# A nanobody against a helical domain of MUS81

The site on the crossover junction endonuclease MUS81 poses a problem of mixed chemistry. Its helices present aliphatic side chains and a tryptophan alongside glutamines, an arginine and exposed backbone groups. A binder has to cover the nonpolar surface while leaving the polar groups either a partner or access to water.

Target sequence: MTVSDVFSIQLMQVPQVTEEVALAVLDLYPTLLSLARAYSLLESDVAAQEEMLRTQSNNVVNAGASKNIFHLVWGN

Starting nanobody (VHH): QVQLQESGGGLVQAGGSLRLSCAASGSIFRIIMTGWYRQAPGKQRELLASINVAGYIYYADSVKDRFTISRDNAKNTVYLQINSLKPEDTAVYYCNSIIASPRGGPDEYWGQGTQVTVSS

In silico complex, binder last:
Amino acid sequence: MTVSDVFSIQLMQVPQVTEEVALAVLDLYPTLLSLARAYSLLESDVAAQEEMLRTQSNNVVNAGASKNIFHLVWGN
Amino acid sequence: QVQLQESGGGLVQAGGSLRLSCAASGSIFRIIMTGWYRQAPGKQRELLASINVAGYIYYADSVKDRFTISRDNAKNTVYLQINSLKPEDTAVYYCNSIIASPRGGPDEYWGQGTQVTVSS
Repeated sequence: MTVSDVFSIQLMQVPQVTEEVALAVLDLYPTLLSLARAYSLLESDVAAQEEMLRTQSNNVVNAGASKNIFHLVWGN
Repeated sequence: QVQLQESGGGLVQAGGSLRLSCAASGSIFRIIMTGWYRQAPGKQRELLASINVAGYIYYADSVKDRFTISRDNAKNTVYLQINSLKPEDTAVYYCNSIIASPRGGPDEYWGQGTQVTVSS
């Protein structure tokens, strides 16, 4: 079991995150560290952080999933 | 400046228990995730359990009935309770955390490891 496998499992525990959504996230950010760093670059802009994955995935990650993943990773 | 330090390892007879601690120190803004790994000689490092900032917990199938991860946020410390120990649990146990400092973005940190030896 690698760190990437754990990351995808934890993503699928989030409401509205299906296997398809989790794979789309991993295509953009192969590691939890890379995703966390992307959120960190948006600093305190919670609205941008909540929408980041939706926008970058061209809505494969829907708005609800995008918001829920941000709060899973960043803990707001 | 951020450091992780494991403790609580040692020699124990089969069937015994230990509680491992992973204490984070230094300039910490946010601990995003902490995981416990182990590596036996000649084996690949394997992930055993993790806990993230939101409280989501993962266990590897090989240990899920015997190991319990928990956290004390006031002490920036994550624990791994390891019960019903078997000789095959003998390994160096490592903690790994993704931590953001107040001035820096997230980065990955490893502790130095703590030896667990289970005698038959």

All structures and all effects on binding described here come from computational prediction, with none measured in a laboratory. Residues are numbered sequentially along each chain, without an antibody numbering scheme.

At the start, the binder's CDR1 lies against target Q10, L32 and W74. CDR2 reaches target V6, I9, Q13, L72 and G75, while CDR3 covers the stretch from L32 to S40 and also meets W74. Framework residues Y37 and L47 rest on target V3 and V6, respectively. In each round a script mutates the working design, meaning the best so far, and the variant is compared with it. Mutations always refer to the binder.

Round 1. R30K/N52I/Y58V scores above the starting nanobody and becomes the working design. In CDR1, K30 does what the arginine did, lying against target W74 and hydrogen bonding to its backbone. In CDR2, N52 only grazed target L72, whereas I52 fits against Q10, L32 and L72. The smaller V58 keeps the tyrosine's contact with target I9 but gives up V6, and binder V53 now reaches target V73. Placing a hydrocarbon side chain between leucines is a plausible source of the gain, although this round cannot apportion credit among the mutations.

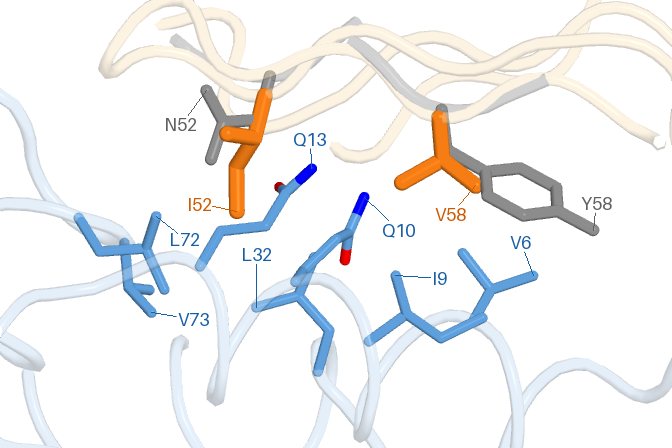
Y58V and N52I with target V6, I9, Q10, Q13, L32, L72 and V73; in the close-ups, old side chains are gray, new ones orange and target residues blue. Here and below, any dashes link polar atoms that lie close in one sampled model; the text counts only contacts that most of the models share.

Round 2. V53I is predicted to be beneficial and is carried forward. This CDR2 residue touches target V73, W74 and G75 both before and after the mutation, so the extra methylene probably fills the same nonpolar space more completely. Nearby, binder V58 gains a contact with target Q10, while the backbone of binder I57 loses a hydrogen bond to Q13.

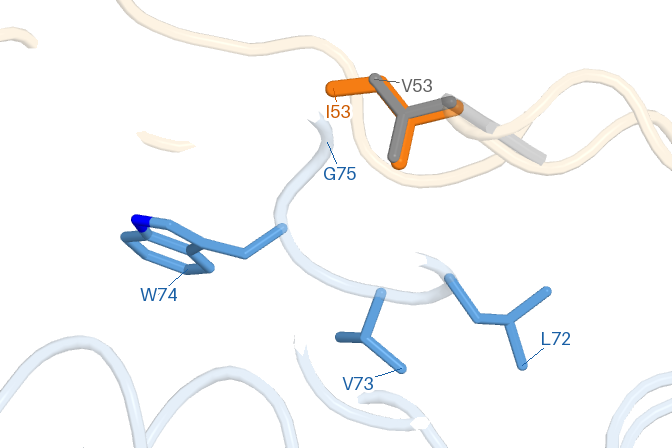
V53I beside target L72, V73, W74 and G75.

Round 3. S50R/I51V/Y56R, all in CDR2, scores far below the working design and is discarded. R50 presses against target V6 and Q10, which the serine hardly reached, and V51 brushes Q10 where the isoleucine had no stable contact. R56 preserves the tyrosine's contacts with target Q10, Q13 and L72 and adds a hydrogen bond to the Q13 backbone. The added contacts do not account for the decline. One possibility is the cost of stripping water from charged arginines beside V6 and L72, but no single mutation can be blamed.

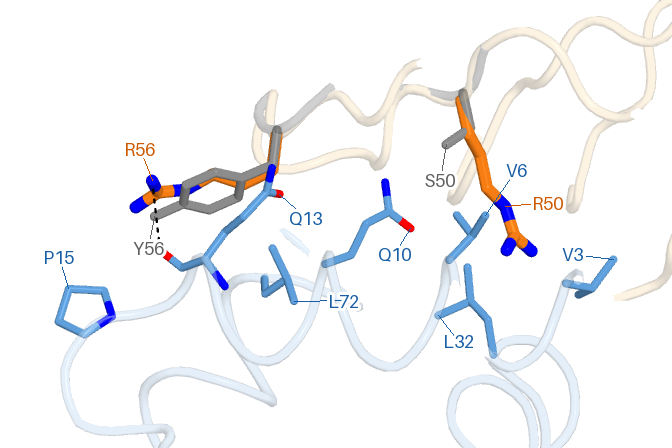
Y56R and S50R with target residues including V6, Q10, Q13 and L72.

Round 4. I52N/P106V/D107N is predicted to be neutral, and the working design stands. N52 keeps target Q10 but lets go of L32 and L72. In CDR3, V106 retains the proline's contacts with target A36, R37 and W74, including the backbone hydrogen bond to R37, and exchanges S40 for L33. N107 replaces the aspartate's salt bridge to R37 with a hydrogen bond. Elsewhere, binder M33 gains target V6 and binder A100 gains W74. The level result may conceal opposing effects.

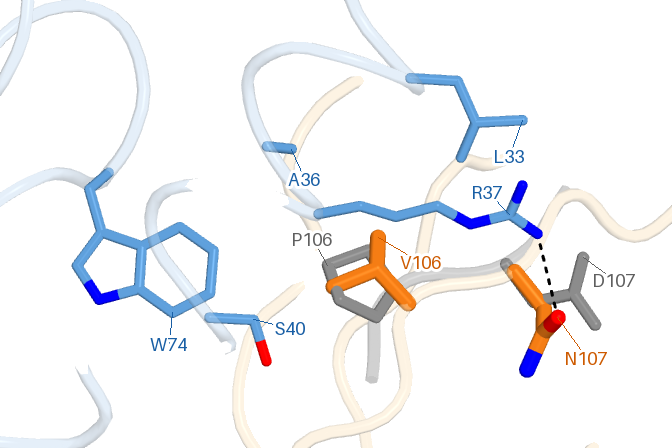
P106V and D107N facing target L33, A36, R37, S40 and W74.

Round 5. I52N alone scores below the working design and is dropped. The asparagine makes only glancing contact with target Q10 and L72 and none with L32, and neighboring binder I53 loses target V73. A short polar amide appears to be a poor match for this leucine-lined spot. The result supports a contribution from N52I in round 1, and suggests that the CDR3 mutations of round 4 together offset the loss of the isoleucine.

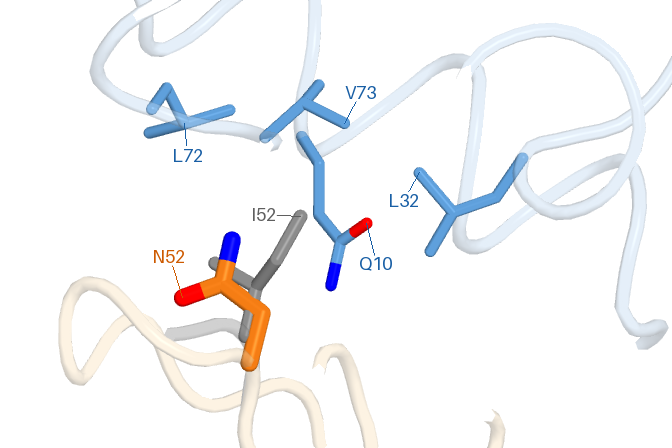
I52N among target Q10, L32, L72 and V73.

Round 6. With I52M the prediction is essentially unchanged, so isoleucine stays. Methionine covers target Q10, L32 and L72 and extends to V73, and the backbone of binder I57 regains its hydrogen bond to Q13. In exchange, binder I32 loses target L32, and binder V58 loses M1 and V6. Taken with the asparagine result, this implies that position 52 needs nonpolar bulk more than one exact shape.

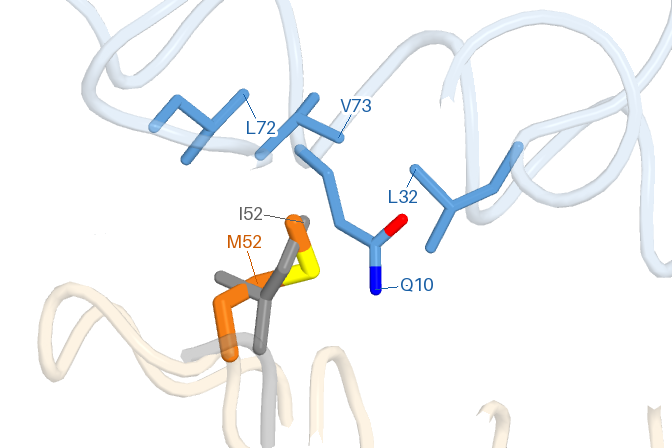
I52M among target Q10, L32, L72 and V73.

Round 7. M33Y is predicted to be neutral and is not adopted. The tyrosine sits against target L32 as the methionine did, while its CDR1 neighbor I32 loses contact with that leucine. There is evidently room for a ring, but this one finds no new partner, either for its aromatic face or for its hydroxyl.

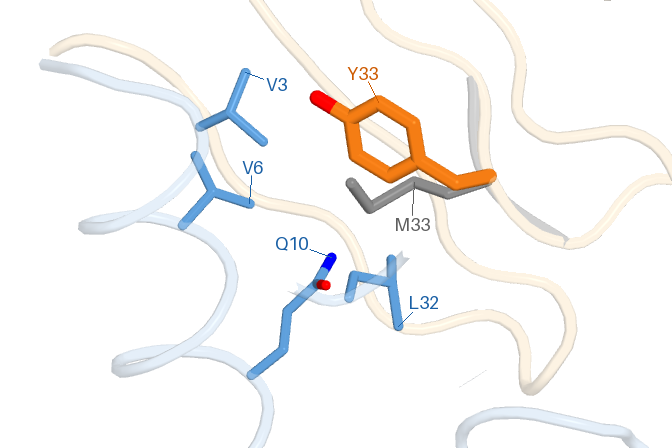
M33Y with target V3, V6, Q10 and L32.

Round 8. K30V is predicted to be strongly deleterious, and the lysine is retained. K30 lays its chain along target W74 and hydrogen bonds to that residue's backbone, whereas valine makes no lasting contact with the target. Binder I52 also loses target L32. Lysine and the original arginine both combine a long aliphatic stem with a hydrogen-bond donor at the tip, and valine probably falls short because it offers neither the reach nor the donor.

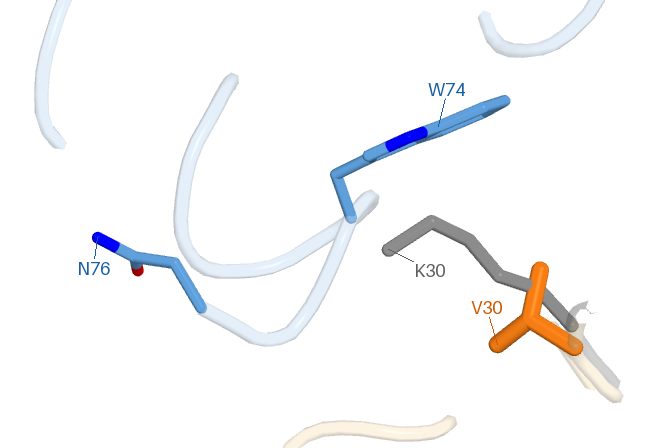
K30V near target W74 and N76.

Round 9. P106T scores below the working design and is set aside. Threonine keeps the contacts with target A36 and R37, along with the backbone hydrogen bond to R37, and its hydroxyl bonds to S40. It loses the proline's contact with target W74, however, and binder V58 loses Q10. The similarly sized valine of round 4 kept W74, albeit alongside other mutations. Nonpolar cover for the tryptophan therefore seems to be worth more than a hydrogen bond to the serine.

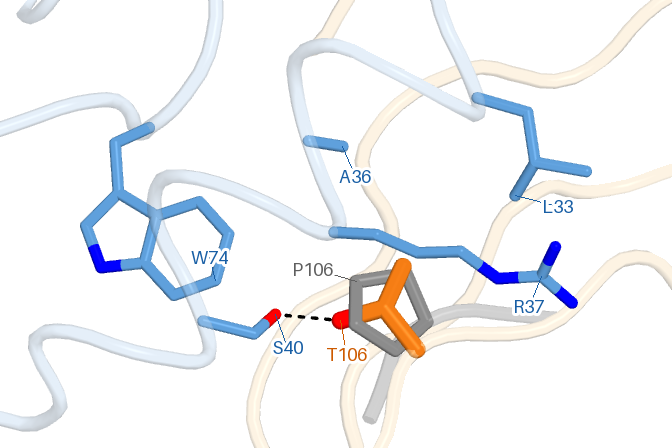
P106T facing target L33, A36, R37, S40 and W74.

Round 10. M33F scores above the working design and takes its place. The phenylalanine spans target V6 and L32, where the methionine touched only L32. Binder I32 loses target L32, as it did with tyrosine, and framework residue A60 gains target M1. Since tyrosine brought neither the V6 contact nor an improvement, a ring alone is not enough. Its hydroxyl may be costly to bury, or may keep the ring from settling between the aliphatic side chains.

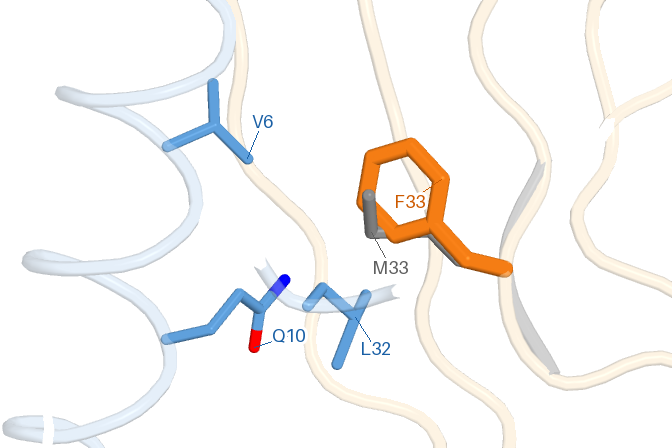
M33F with target V6, Q10 and L32.

Round 11. K30M/S50L/P106W scores far below the working design and is rejected. The model cannot place this variant on the target with confidence, so its contacts cannot be described. Methionine lacks the donor with which K30 bonds to target W74, leucine adds bulk where S50 skimmed V6 and Q10, and tryptophan is much larger than the proline that fitted against A36, R37, S40 and W74. Any of these could contribute.

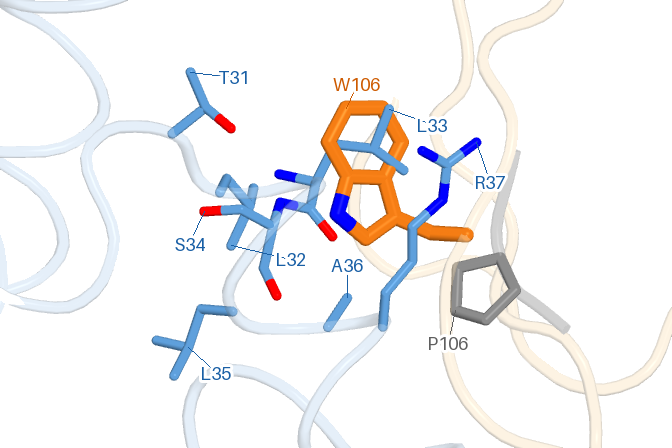
P106W, with the variant laid onto the earlier design's pose, beside target T31 through R37.

Round 12. S50E is predicted to be highly deleterious, so serine remains. The glutamate reaches target V6 and Q10 and hydrogen bonds to Q10, and binder A54 gains a backbone hydrogen bond with L72. Meanwhile binder Y37, V58 and A60 lose target V3, V6 and M1, respectively. A larger side chain here seems to disturb the fit to the target's N-terminal end, and burying a carboxylate may add to the cost. The variants carrying arginine or leucine at position 50 also fare badly, which fits a limit on size, though both contain other mutations.

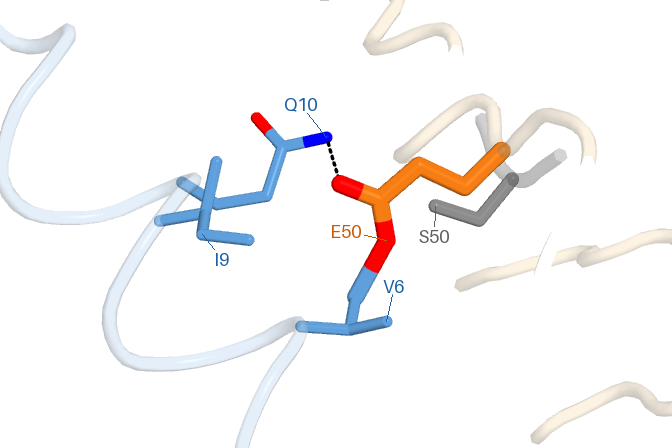
S50E beside target V6, I9 and Q10.

Round 13. G105R scores level with the working design and is not kept. The CDR3 glycine only skims target S40, while the arginine lies against target R37 and brings positive charges close together. The added contact may balance the repulsion, or this position may simply have little influence.

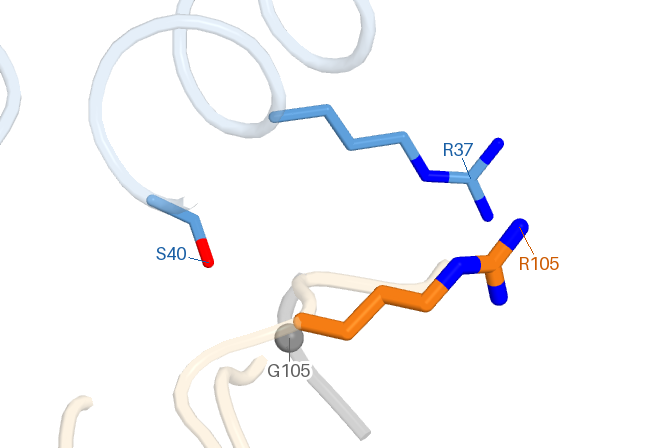
G105R near target R37 and S40.

Round 14. For I32R the predicted effect is severely deleterious, and the mutation is discarded. Binder I32 rests against target V73 and W74. The arginine still touches W74 and hydrogen bonds to the backbone of both residues, but binder K30 loses its hydrogen bond and its packing with W74, and binder V58 loses V6. The arginine appears to displace the lysine from the same stretch of target backbone. New hydrogen bonds from binder S50 to target Q10 and from binder A54 to L72 do not make up the difference.

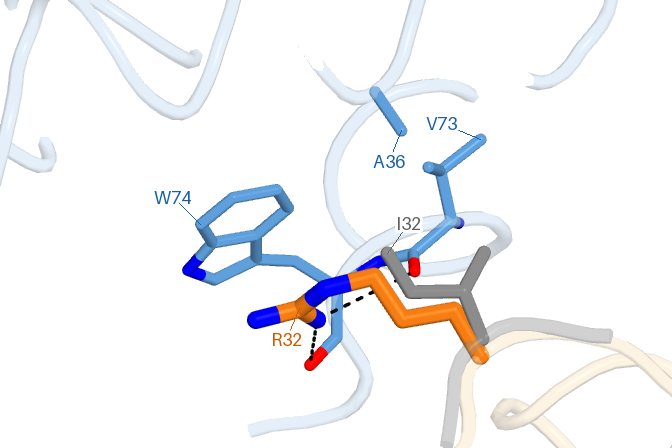
I32R with target A36, V73 and W74.

Round 15. I57T is predicted to be neutral, leaving the working design as it is. In CDR2, the isoleucine lightly touches target Q10 and Q13, and the threonine hydrogen bonds to Q13 through its backbone. Binder Y37 loses target V3. The same backbone bond comes and goes with isoleucine in other rounds, so it probably owes little to the side chain.

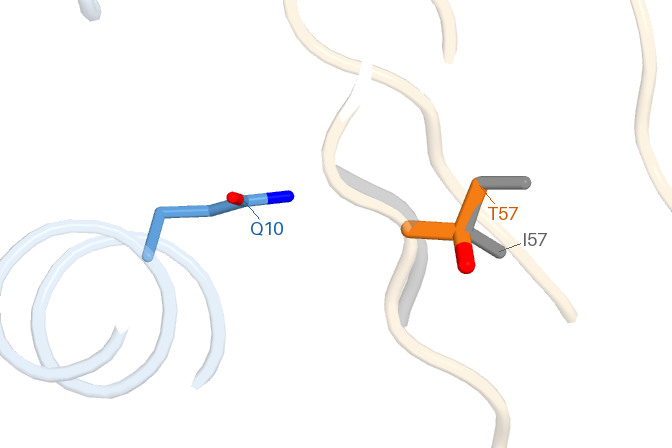
I57T near target Q10.

Round 16. F29Y scores about the same as the working design and is not adopted. Either ring at this CDR1 position lies at the fringe of target W74, and the added hydroxyl makes no new interaction with the target.

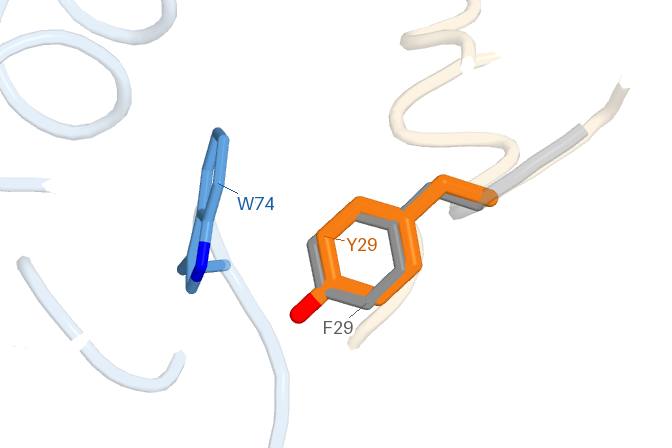
F29Y near target W74.

The best design overall is the one from round 10, carrying R30K/M33F/N52I/V53I/Y58V. It scores far above the starting nanobody, and its interface is predicted with confidence.

Final sequence: QVQLQESGGGLVQAGGSLRLSCAASGSIFKIIFTGWYRQAPGKQRELLASIIIAGYIVYADSVKDRFTISRDNAKNTVYLQINSLKPEDTAVYYCNSIIASPRGGPDEYWGQGTQVTVSS

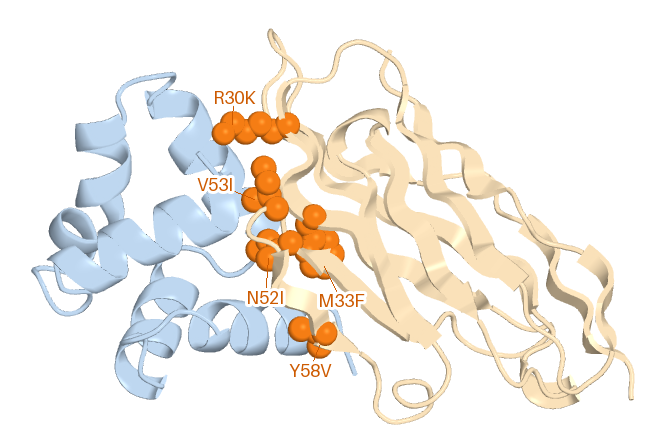
The whole final complex, with the target in pale blue, the binder in pale orange and the side chains that differ from the start as orange spheres.

The predictions favor a closely fitted, largely nonpolar surface with well-placed polar contacts. Around target W74, they favor a long hydrogen-bond donor at binder position 30, such as lysine, with isoleucines at 32 and 53 and proline at 106. Binder position 52 is best served by isoleucine or methionine against target L32 and L72, and position 33 by phenylalanine spanning V6 and L32. Binder Y37, L47, V58 and A60 cover the target's N-terminal end, Y56 meets Q10, Q13 and L72, I98 covers L32 and L33, and D107 pairs with R37, although none of these is tested singly. Positions 29, 57 and 105 tolerate the substitutions tried.

The predictions disfavor a short nonpolar side chain at binder position 30, arginine at 32, anything large or charged at 50, and small polar residues at 52 or 106. On this target, a new hydrogen bond is not expected to repay the loss of nonpolar packing or of the lysine's hold on W74.